# Designing a minibinder for a Chryseobacterium cupin

How do you hold on to a surface where greasy side chains sit among charges and exposed backbone? Covering hydrocarbon is favorable, but every polar group stripped of water needs a new partner. That is the problem posed by the strands and loops of our target, a cupin domain-containing protein from Chryseobacterium.

Here is the target: MSTSINNYIVKTEQKEWQPLIEKGIHYEGIFVKSLKFDPEQNRSTTILLKFEPGASYPYHNHPAGEELFILEGDAVIAGGNLKKGDYLYTPPSFKHSVTSENGCIILFIVPEEVEIL

And here is our 67-residue starting binder: QKKLSDKELLELARKFAKDDPLQFRSIMSQYVANNGLEAAVEEADKNPENKEIYYQFFYYYLKKQQQ

Backbone model:
Amino acid sequence: MSTSINNYIVKTEQKEWQPLIEKGIHYEGIFVKSLKFDPEQNRSTTILLKFEPGASYPYHNHPAGEELFILEGDAVIAGGNLKKGDYLYTPPSFKHSVTSENGCIILFIVPEEVEIL
Amino acid sequence: QKKLSDKELLELARKFAKDDPLQFRSIMSQYVANNGLEAAVEEADKNPENKEIYYQFFYYYLKKQQQ
């Protein structure tokens, strides 16, 4: 079986933003592009999220931690201000929410399913 | 945030079958959690143009039920 790098490249500008829906809950004002899918967990472990101005994601935990990088705009996470070019690692059990007054696009790597609190 | 009705879940499933197969699996998993597997089989029968993605979902679902 031939393996090509093209099987792994994701051209994000060619994907459409989709509404963020998790377990039947629609998170209004937040959109997603899936970059890396984990078939074992039946979820994408690497995604882009777009927050429209004023959107928020509720208080939650990442059992295996979370990595993120701000691609555009700004966000407030656990009282910390992040802007384009900033990186954050939240360790397991570090609970937080995400808000964006002006809107943002964030790369997320979430190894295990989020726990909404 | 807003909890989606079963009707809204099915509308999104049809959209995702064309636009985002990964989200299709997530939506249909929730639909099955709400209504049982047989309800999803009935939906597959109503949507023959999406038969392949439904079969992929059923394979995933049944495999996950094994330990």
């Amino acid at each position: 079986m031939s393996t090509s790098i093209n099987n792994y490249i994701v051209k994000t500008e060619q994907k459409e933003w989709q509404p963020l829906i998790e377990k039947g809950i629609h998170y209004e004002g937040i959109f997603v592009k899936s970059l890396k899918f984990d078939p074992e967990q039946n979820r994408s472990t690497t995604i882009l999220l777009k927050f429209e101005p004023g959107a928020s994601y509720p208080y939650h935990n990442h059992p295996a931690g979370e990595e993120l990088f701000i691609l555009e705009g700004d966000a407030v996470i656990a009282g910390g201000n992040l802007k384009k070019g900033d990186y954050l690692y939240t360790p397991p059990s570090f609970k937080h929410s995400v808000t964006s007054e002006n809107g943002c696009i964030i790369l997320f790597i979430v190894p295990e399913e989020v726990e909404i609190l | 945030q807003k909890k989606l009705s079963d009707k809204e879940l099915l509308e999104l499933a049809r959209k995702f079958a064309k636009d985002d197969p990964l989200q299709f699996r997530s939506i249909m998993s929730q639909y099955v959690a709400n209504n049982g597997l047989e309800a999803a089989v009935e939906e597959a029968d109503k949507n023959p143009e999406n038969k392949e993605i439904y079969y992929q979902f059923f394979y995933y679902y049944l495999k996950k039920q094994q330990q």

Every structure and binding outcome here is a computational estimate, and none has been measured. Each variant builds on the baseline, the best design so far. The starting binder has no reliably modelled position on the target.

## K3V/F16L

We begin with the binder's loop residue Lys3 and first-helix Phe16, neither with assignable contacts. There is reason to expect that these changes weaken binding. The variant also lacks a settled position, so contacts cannot tell us why.

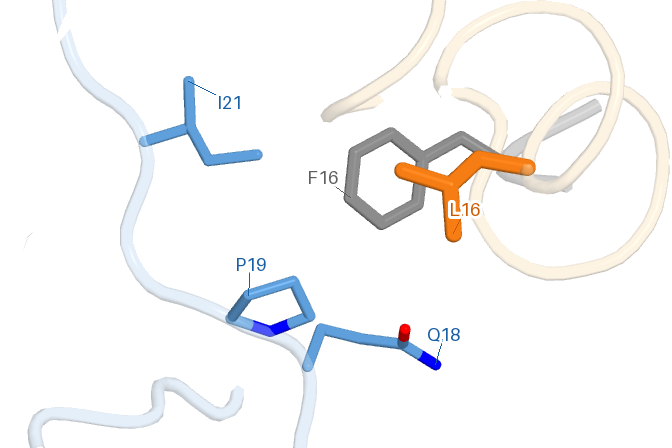
F16L near target Gln18, Pro19 and Ile21, with the old side chain gray, the new one orange and target residues blue. In every panel, a dashed line is a polar contact in that particular model; the text follows the consensus of the predictions, so the two can differ.

## Q1H/D20E/L22W/R25Y

Still without known contacts, we change the binder's loop residues Gln1 and Asp20, and Leu22 and Arg25 in its second helix. Predicted affinity rises sharply, and this becomes the baseline.

Now we have an interface. Binder His1 rests on target Tyr27 and hydrogen-bonds to Glu28 and the backbones of Glu28 and Ser56. Binder Glu20 forms a salt bridge with target Lys15 and touches Gln18. Binder Trp22 covers target Leu20, Val32, Phe37, Thr45 and Ile47, while binder Tyr25 meets target Phe37, Pro39 and Arg43. Broad rings plausibly suit this largely hydrophobic patch, though the changes share the credit.

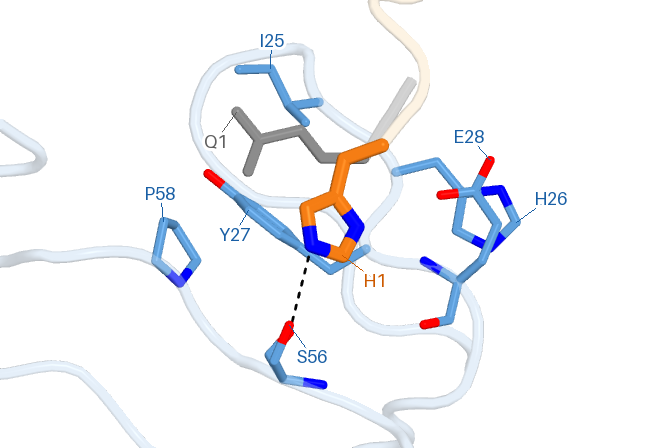
Q1H among target Tyr27, Glu28 and Ser56.

## K3I/D19E/S29Y

Binder Lys3 grazes target Gly24 and Ile25, Asp19 grazes target Lys15, and Ser29 hydrogen-bonds to target Arg43. Modelled binding after these changes is far worse than the baseline's.

Binder Ile3 and Glu19 remain peripheral. Tyr29 trades the hydrogen bond for packing on target Asn42, and binder Trp22 loses target Leu20 and Thr45 while gaining Ser34. The bulky tyrosine may displace the second helix.

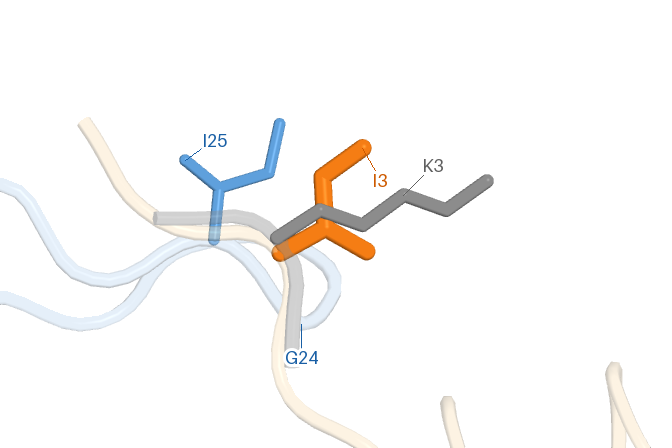
K3I beside target Gly24 and Ile25.

## L4D/K15E/D19N/S29T

Binder Leu4 lies against target Ile21, Gly24 and His26, with a backbone hydrogen bond to Gly24. Binder Lys15 and Ser29 bond to target Gln18 and Arg43 respectively, while Asp19 contributes little contact.

The predicted complex is much looser, with no dependable placement. Burying aspartate against isoleucine could be costly, but the polar contacts are disturbed too.

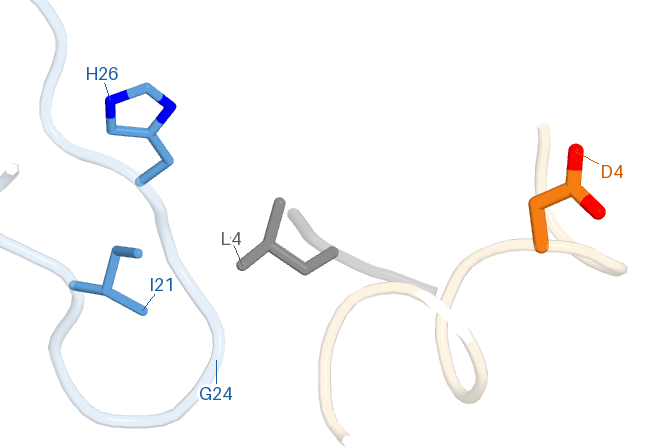
L4D, overlaid on the earlier design's pose, by target Ile21, Gly24 and His26.

## K3R/L4A/K63E

Alongside the binder's peripheral Lys3 and packed Leu4, we change fourth-helix Lys63, which pairs with target Glu40. We can expect much weaker binding.

No clear arrangement survives. Alanine offers less surface than leucine, and binder Glu63 would face a like charge, so either could be responsible.

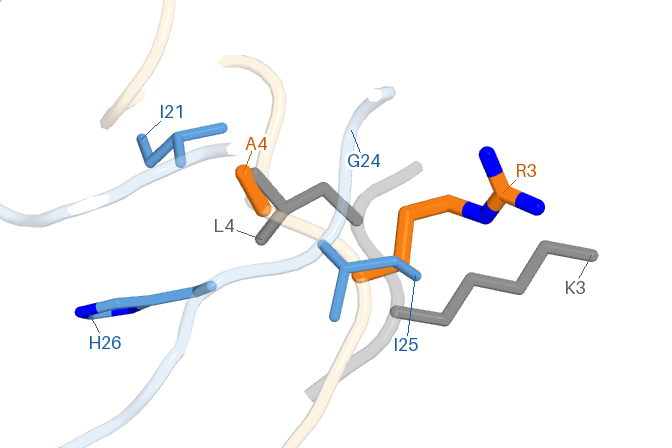
L4A and K3R near target Ile21, Gly24, Ile25 and His26.

## P21V/W22I/K64E

Binder Pro21 touches target Phe37, Trp22 covers the hydrophobic patch, and Lys64 brushes target Arg43 and Glu113. Computed affinity falls steeply.

The binder loses its defined position. Isoleucine may not replace a flat ring, and removing proline may alter the start of the second helix.

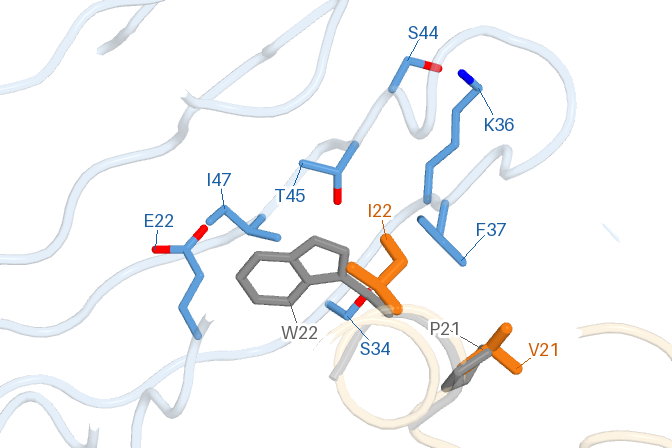
W22I and P21V, overlaid on the earlier design's pose, near target Phe37, Thr45 and Ile47.

## L4W/Q23G

Here we enlarge binder Leu4, next to target Ile21, and strip the side chain from binder Gln23, which hydrogen-bonds to the backbones of target Pro19 and Ile21. Predicted binding is far poorer than the baseline's.

The placement becomes uncertain. Tryptophan may fit badly, while glycine gives up those side-chain bonds and tends to destabilize helices.

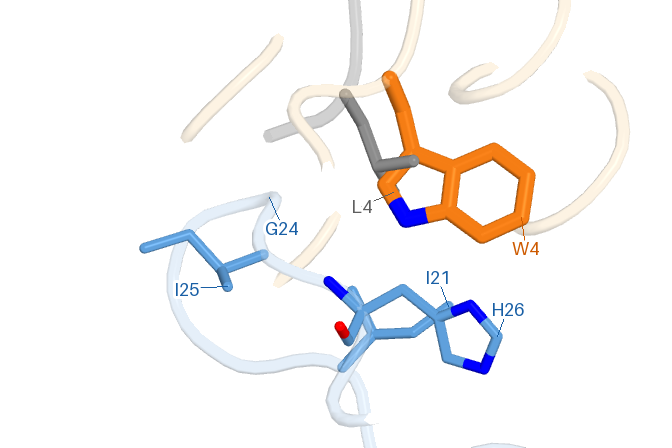
L4W beside target Ile21, Gly24 and His26.

## H1Y/Q23V

Binder His1 and Gln23 both hydrogen-bond to target backbone, around Glu28 and Ile21 respectively. The modelled complex is likely much looser, and has no reliable geometry.

Valine cannot reproduce glutamine's amide bonds, and tyrosine keeps a ring but probably misplaces its polar group.

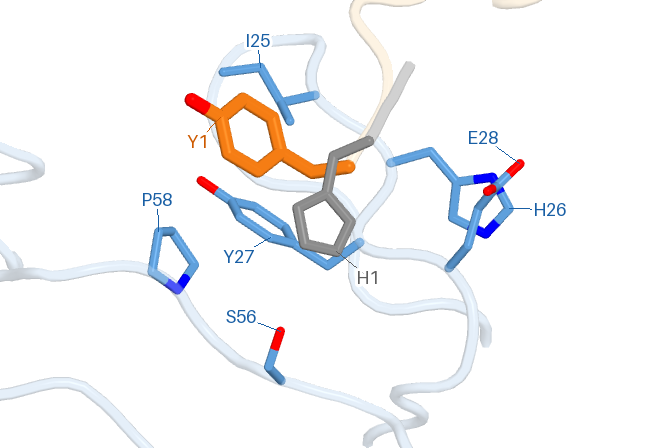
H1Y near target Tyr27, Glu28 and Ser56.

## K3R/Y60S

Binder Lys3 skims target Gly24 and Ile25, and fourth-helix Tyr60 leans on target Pro39 and Glu40. There is reason to expect binding that is neither stronger nor weaker, so the baseline stays.

Binder Arg3 now packs against target Ile25, while Ser60 only brushes target Pro39 and Arg43. Either both changes matter little, or a gain offsets a loss.

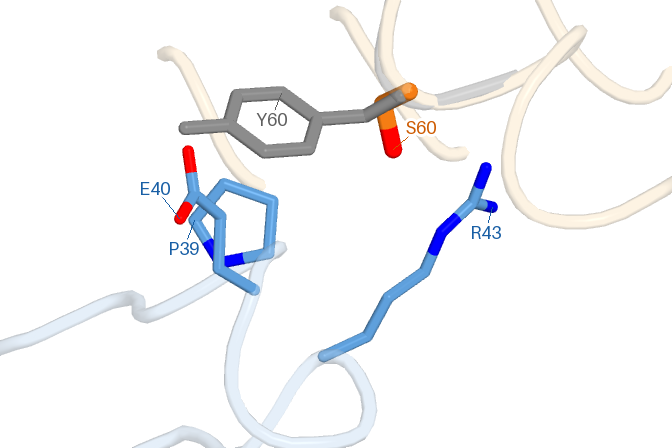
Y60S by target Pro39, Glu40 and Arg43.

## H1Q/W22K

We return binder His1, which rests on target Tyr27, to glutamine, and replace Trp22 on the hydrophobic patch. Predicted affinity drops heavily.

No convincing pose remains. Putting lysine's charge against target Phe37 and Ile47 is a likely penalty, compounded perhaps by losing histidine's contacts.

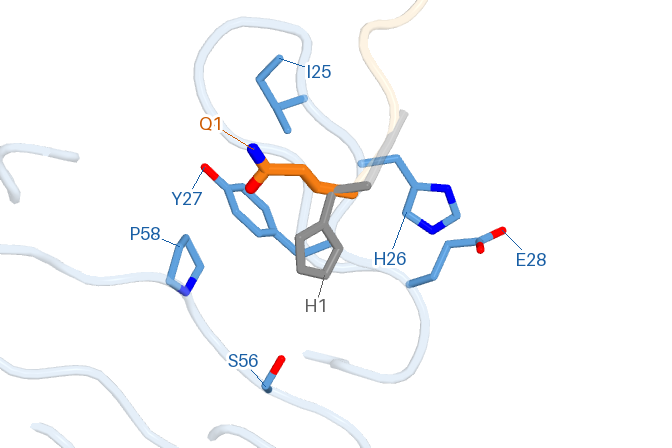
H1Q near target Tyr27, Glu28 and Ser56.

## L4G/K64R

Binder Leu4 packs by target Ile21 and His26, while Lys64 barely reaches target Arg43 and Glu113. Computed binding is much worse than the baseline's, without a settled placement.

Glycine removes the packing and may loosen the binder's backbone. Every Leu4 replacement has fared badly, suggesting a specific fit, although each had companions.

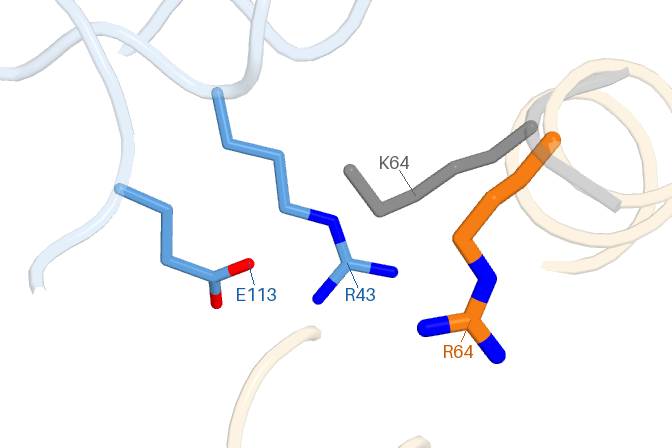
K64R, overlaid on the earlier design's pose, near target Arg43 and Glu113.

## H1W/W22M/Q23L/I27Y

We change the binder's hydrogen-bonding His1 and Gln23, its patch-covering Trp22, and Ile27, which touches target Ile21. The predicted complex is far looser.

Binder Trp1 spreads across target Ile25, Tyr27, Tyr57 and Pro58, and binder Leu23 meets target Gln18, but neither keeps the hydrogen bonds. Binder Met22 retains target Phe37 but shifts toward Ser34 and Ser44, while binder Tyr27 stays on target Ile21. Extra hydrophobic surface apparently cannot repay what is lost.

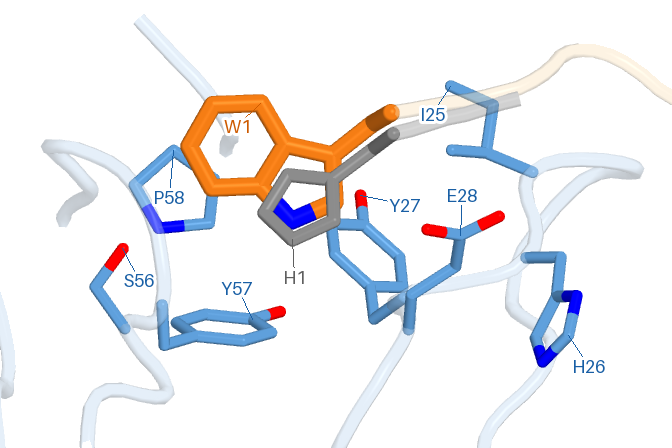
H1W among target Ile25, Tyr27, Tyr57 and Pro58.

## H1N/K3M/D19E/S26V

Besides binder His1 on target Tyr27 and the peripheral Lys3 and Asp19, we change Ser26, which hydrogen-bonds to the backbone of target Lys23. We can expect substantially weaker binding.

Binder Asn1 keeps target Tyr27 and the Glu28 backbone but loses Ser56. Binder Met3 packs on target Gly24 and Ile25, and Glu19 stays peripheral. Val26 cannot make serine's bond, and binder Trp22 leaves target Leu20, Thr45 and Ile47, suggesting that the helix has slipped.

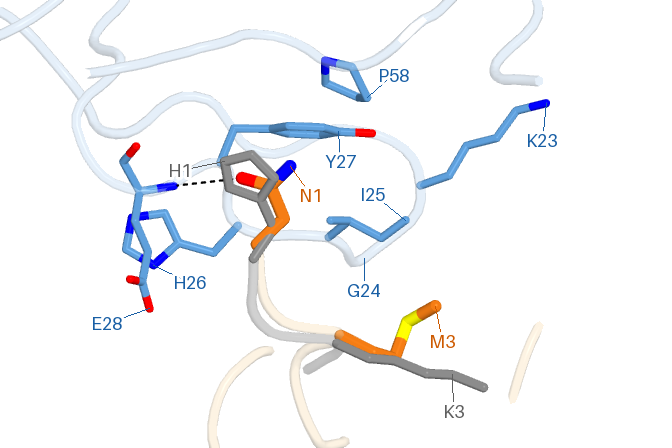
H1N and K3M along target Gly24, Ile25, Tyr27 and Glu28.

## K3R/Q30T/K64E

Binder Lys3 grazes target Ile25, second-helix Gln30 lies against target Lys23 and Gly24, and Lys64 brushes target Arg43. Predicted affinity increases, and we carry all three changes forward.

Binder Arg3 packs on target Ile25. Thr30 keeps glutamine's packing and adds a hydrogen bond to the backbone of target Gly24. Glu64 forms a salt bridge with target Arg43, replacing a like charge with an opposite one. Each could help, and K64E's earlier poor showing probably reflects its companions.

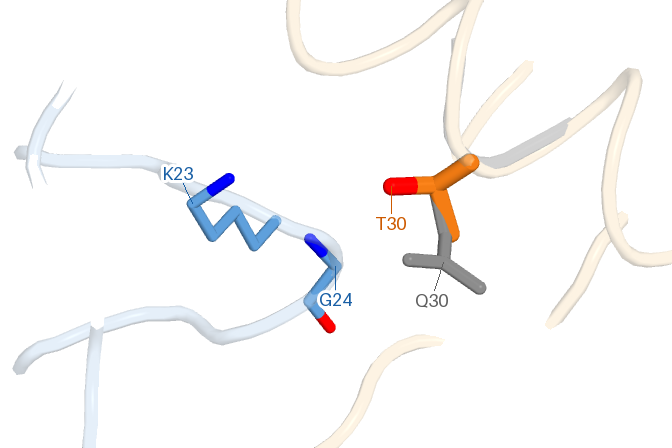
Q30T beside target Lys23 and Gly24.

## L12Y/W22F

Binder Leu12, in the first helix, touches target Ile21, and Trp22 spans the hydrophobic patch. Modelled binding is better than the baseline's, so we keep both changes.

Binder Tyr12 still meets target Ile21. Phe22 holds target Phe37, Thr45 and Ile47 while releasing Leu20 and Val32, and binder Tyr25 gains a backbone hydrogen bond to target Arg43. The smaller ring may seat the helix better, though Tyr12 could also contribute.

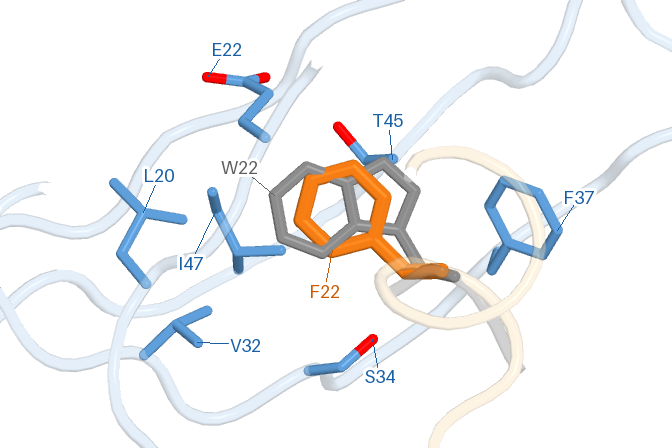
W22F near target Phe37, Thr45 and Ile47.

## F16M/P21M/Y25D

Binder Phe16 rests on target Gln18 and Ile21, Pro21 on target Phe37, and Tyr25 on target Phe37, Pro39 and Arg43. The predicted complex is much looser than the baseline's.

Binder Met16 makes only glancing contacts, Met21 none that persist, and Asp25 merely brushes target Asn42. Binder Phe22 also loses target Thr45 and Ile47. Removing these rings probably unseats the hydrophobic core of the interface.

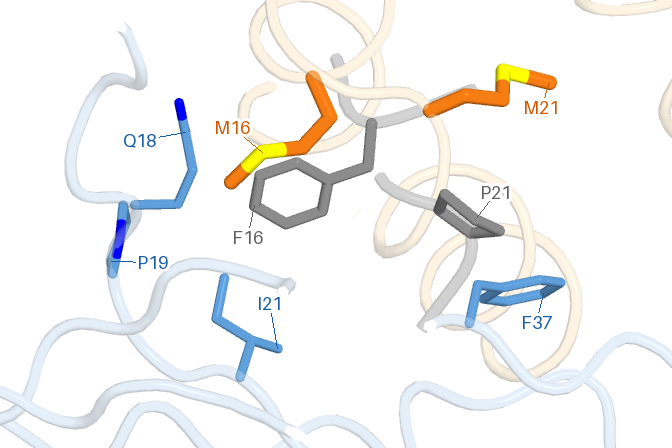
F16M and P21M near target Gln18, Ile21 and Phe37.

## What this target wants

The best design carries Q1H/K3R/L12Y/D20E/L22F/R25Y/Q30T/K64E. It has a confidently modelled interface and is predicted to bind far better than the start.

Its sequence is: HKRLSDKELLEYARKFAKDEPFQFYSIMSTYVANNGLEAAVEEADKNPENKEIYYQFFYYYLKEQQQ

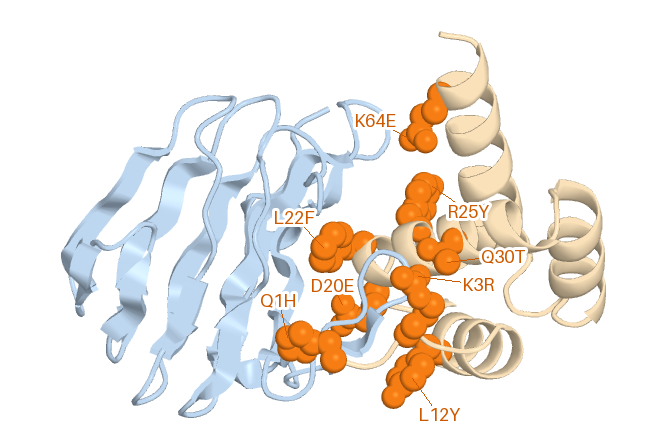
The final complex, with the target pale blue, the binder pale orange and side chains that differ from the start as orange spheres.

The predictions favor aromatic side chains at binder positions 22 and 25, joined by Pro21, around target Phe37. They also favor covering target Ile21 with binder Leu4, Tyr12, Phe16 and Ile27.

Around that packing, they favor polar side chains that reach target backbone: binder His1, Gln23, Ser26 and Thr30. Binder residues 2 and 4 add backbone-to-backbone bonds with target His26 and Gly24. At the edge, binder Lys63 complements target Glu40, while binder Ser29 and Glu64 engage target Arg43.

They disfavor charges at binder positions 4, 22 and 25, resizing Leu4, and trading hydrogen bonds for hydrophobic bulk. Because the changes always came in groups, each of these preferences remains an inference.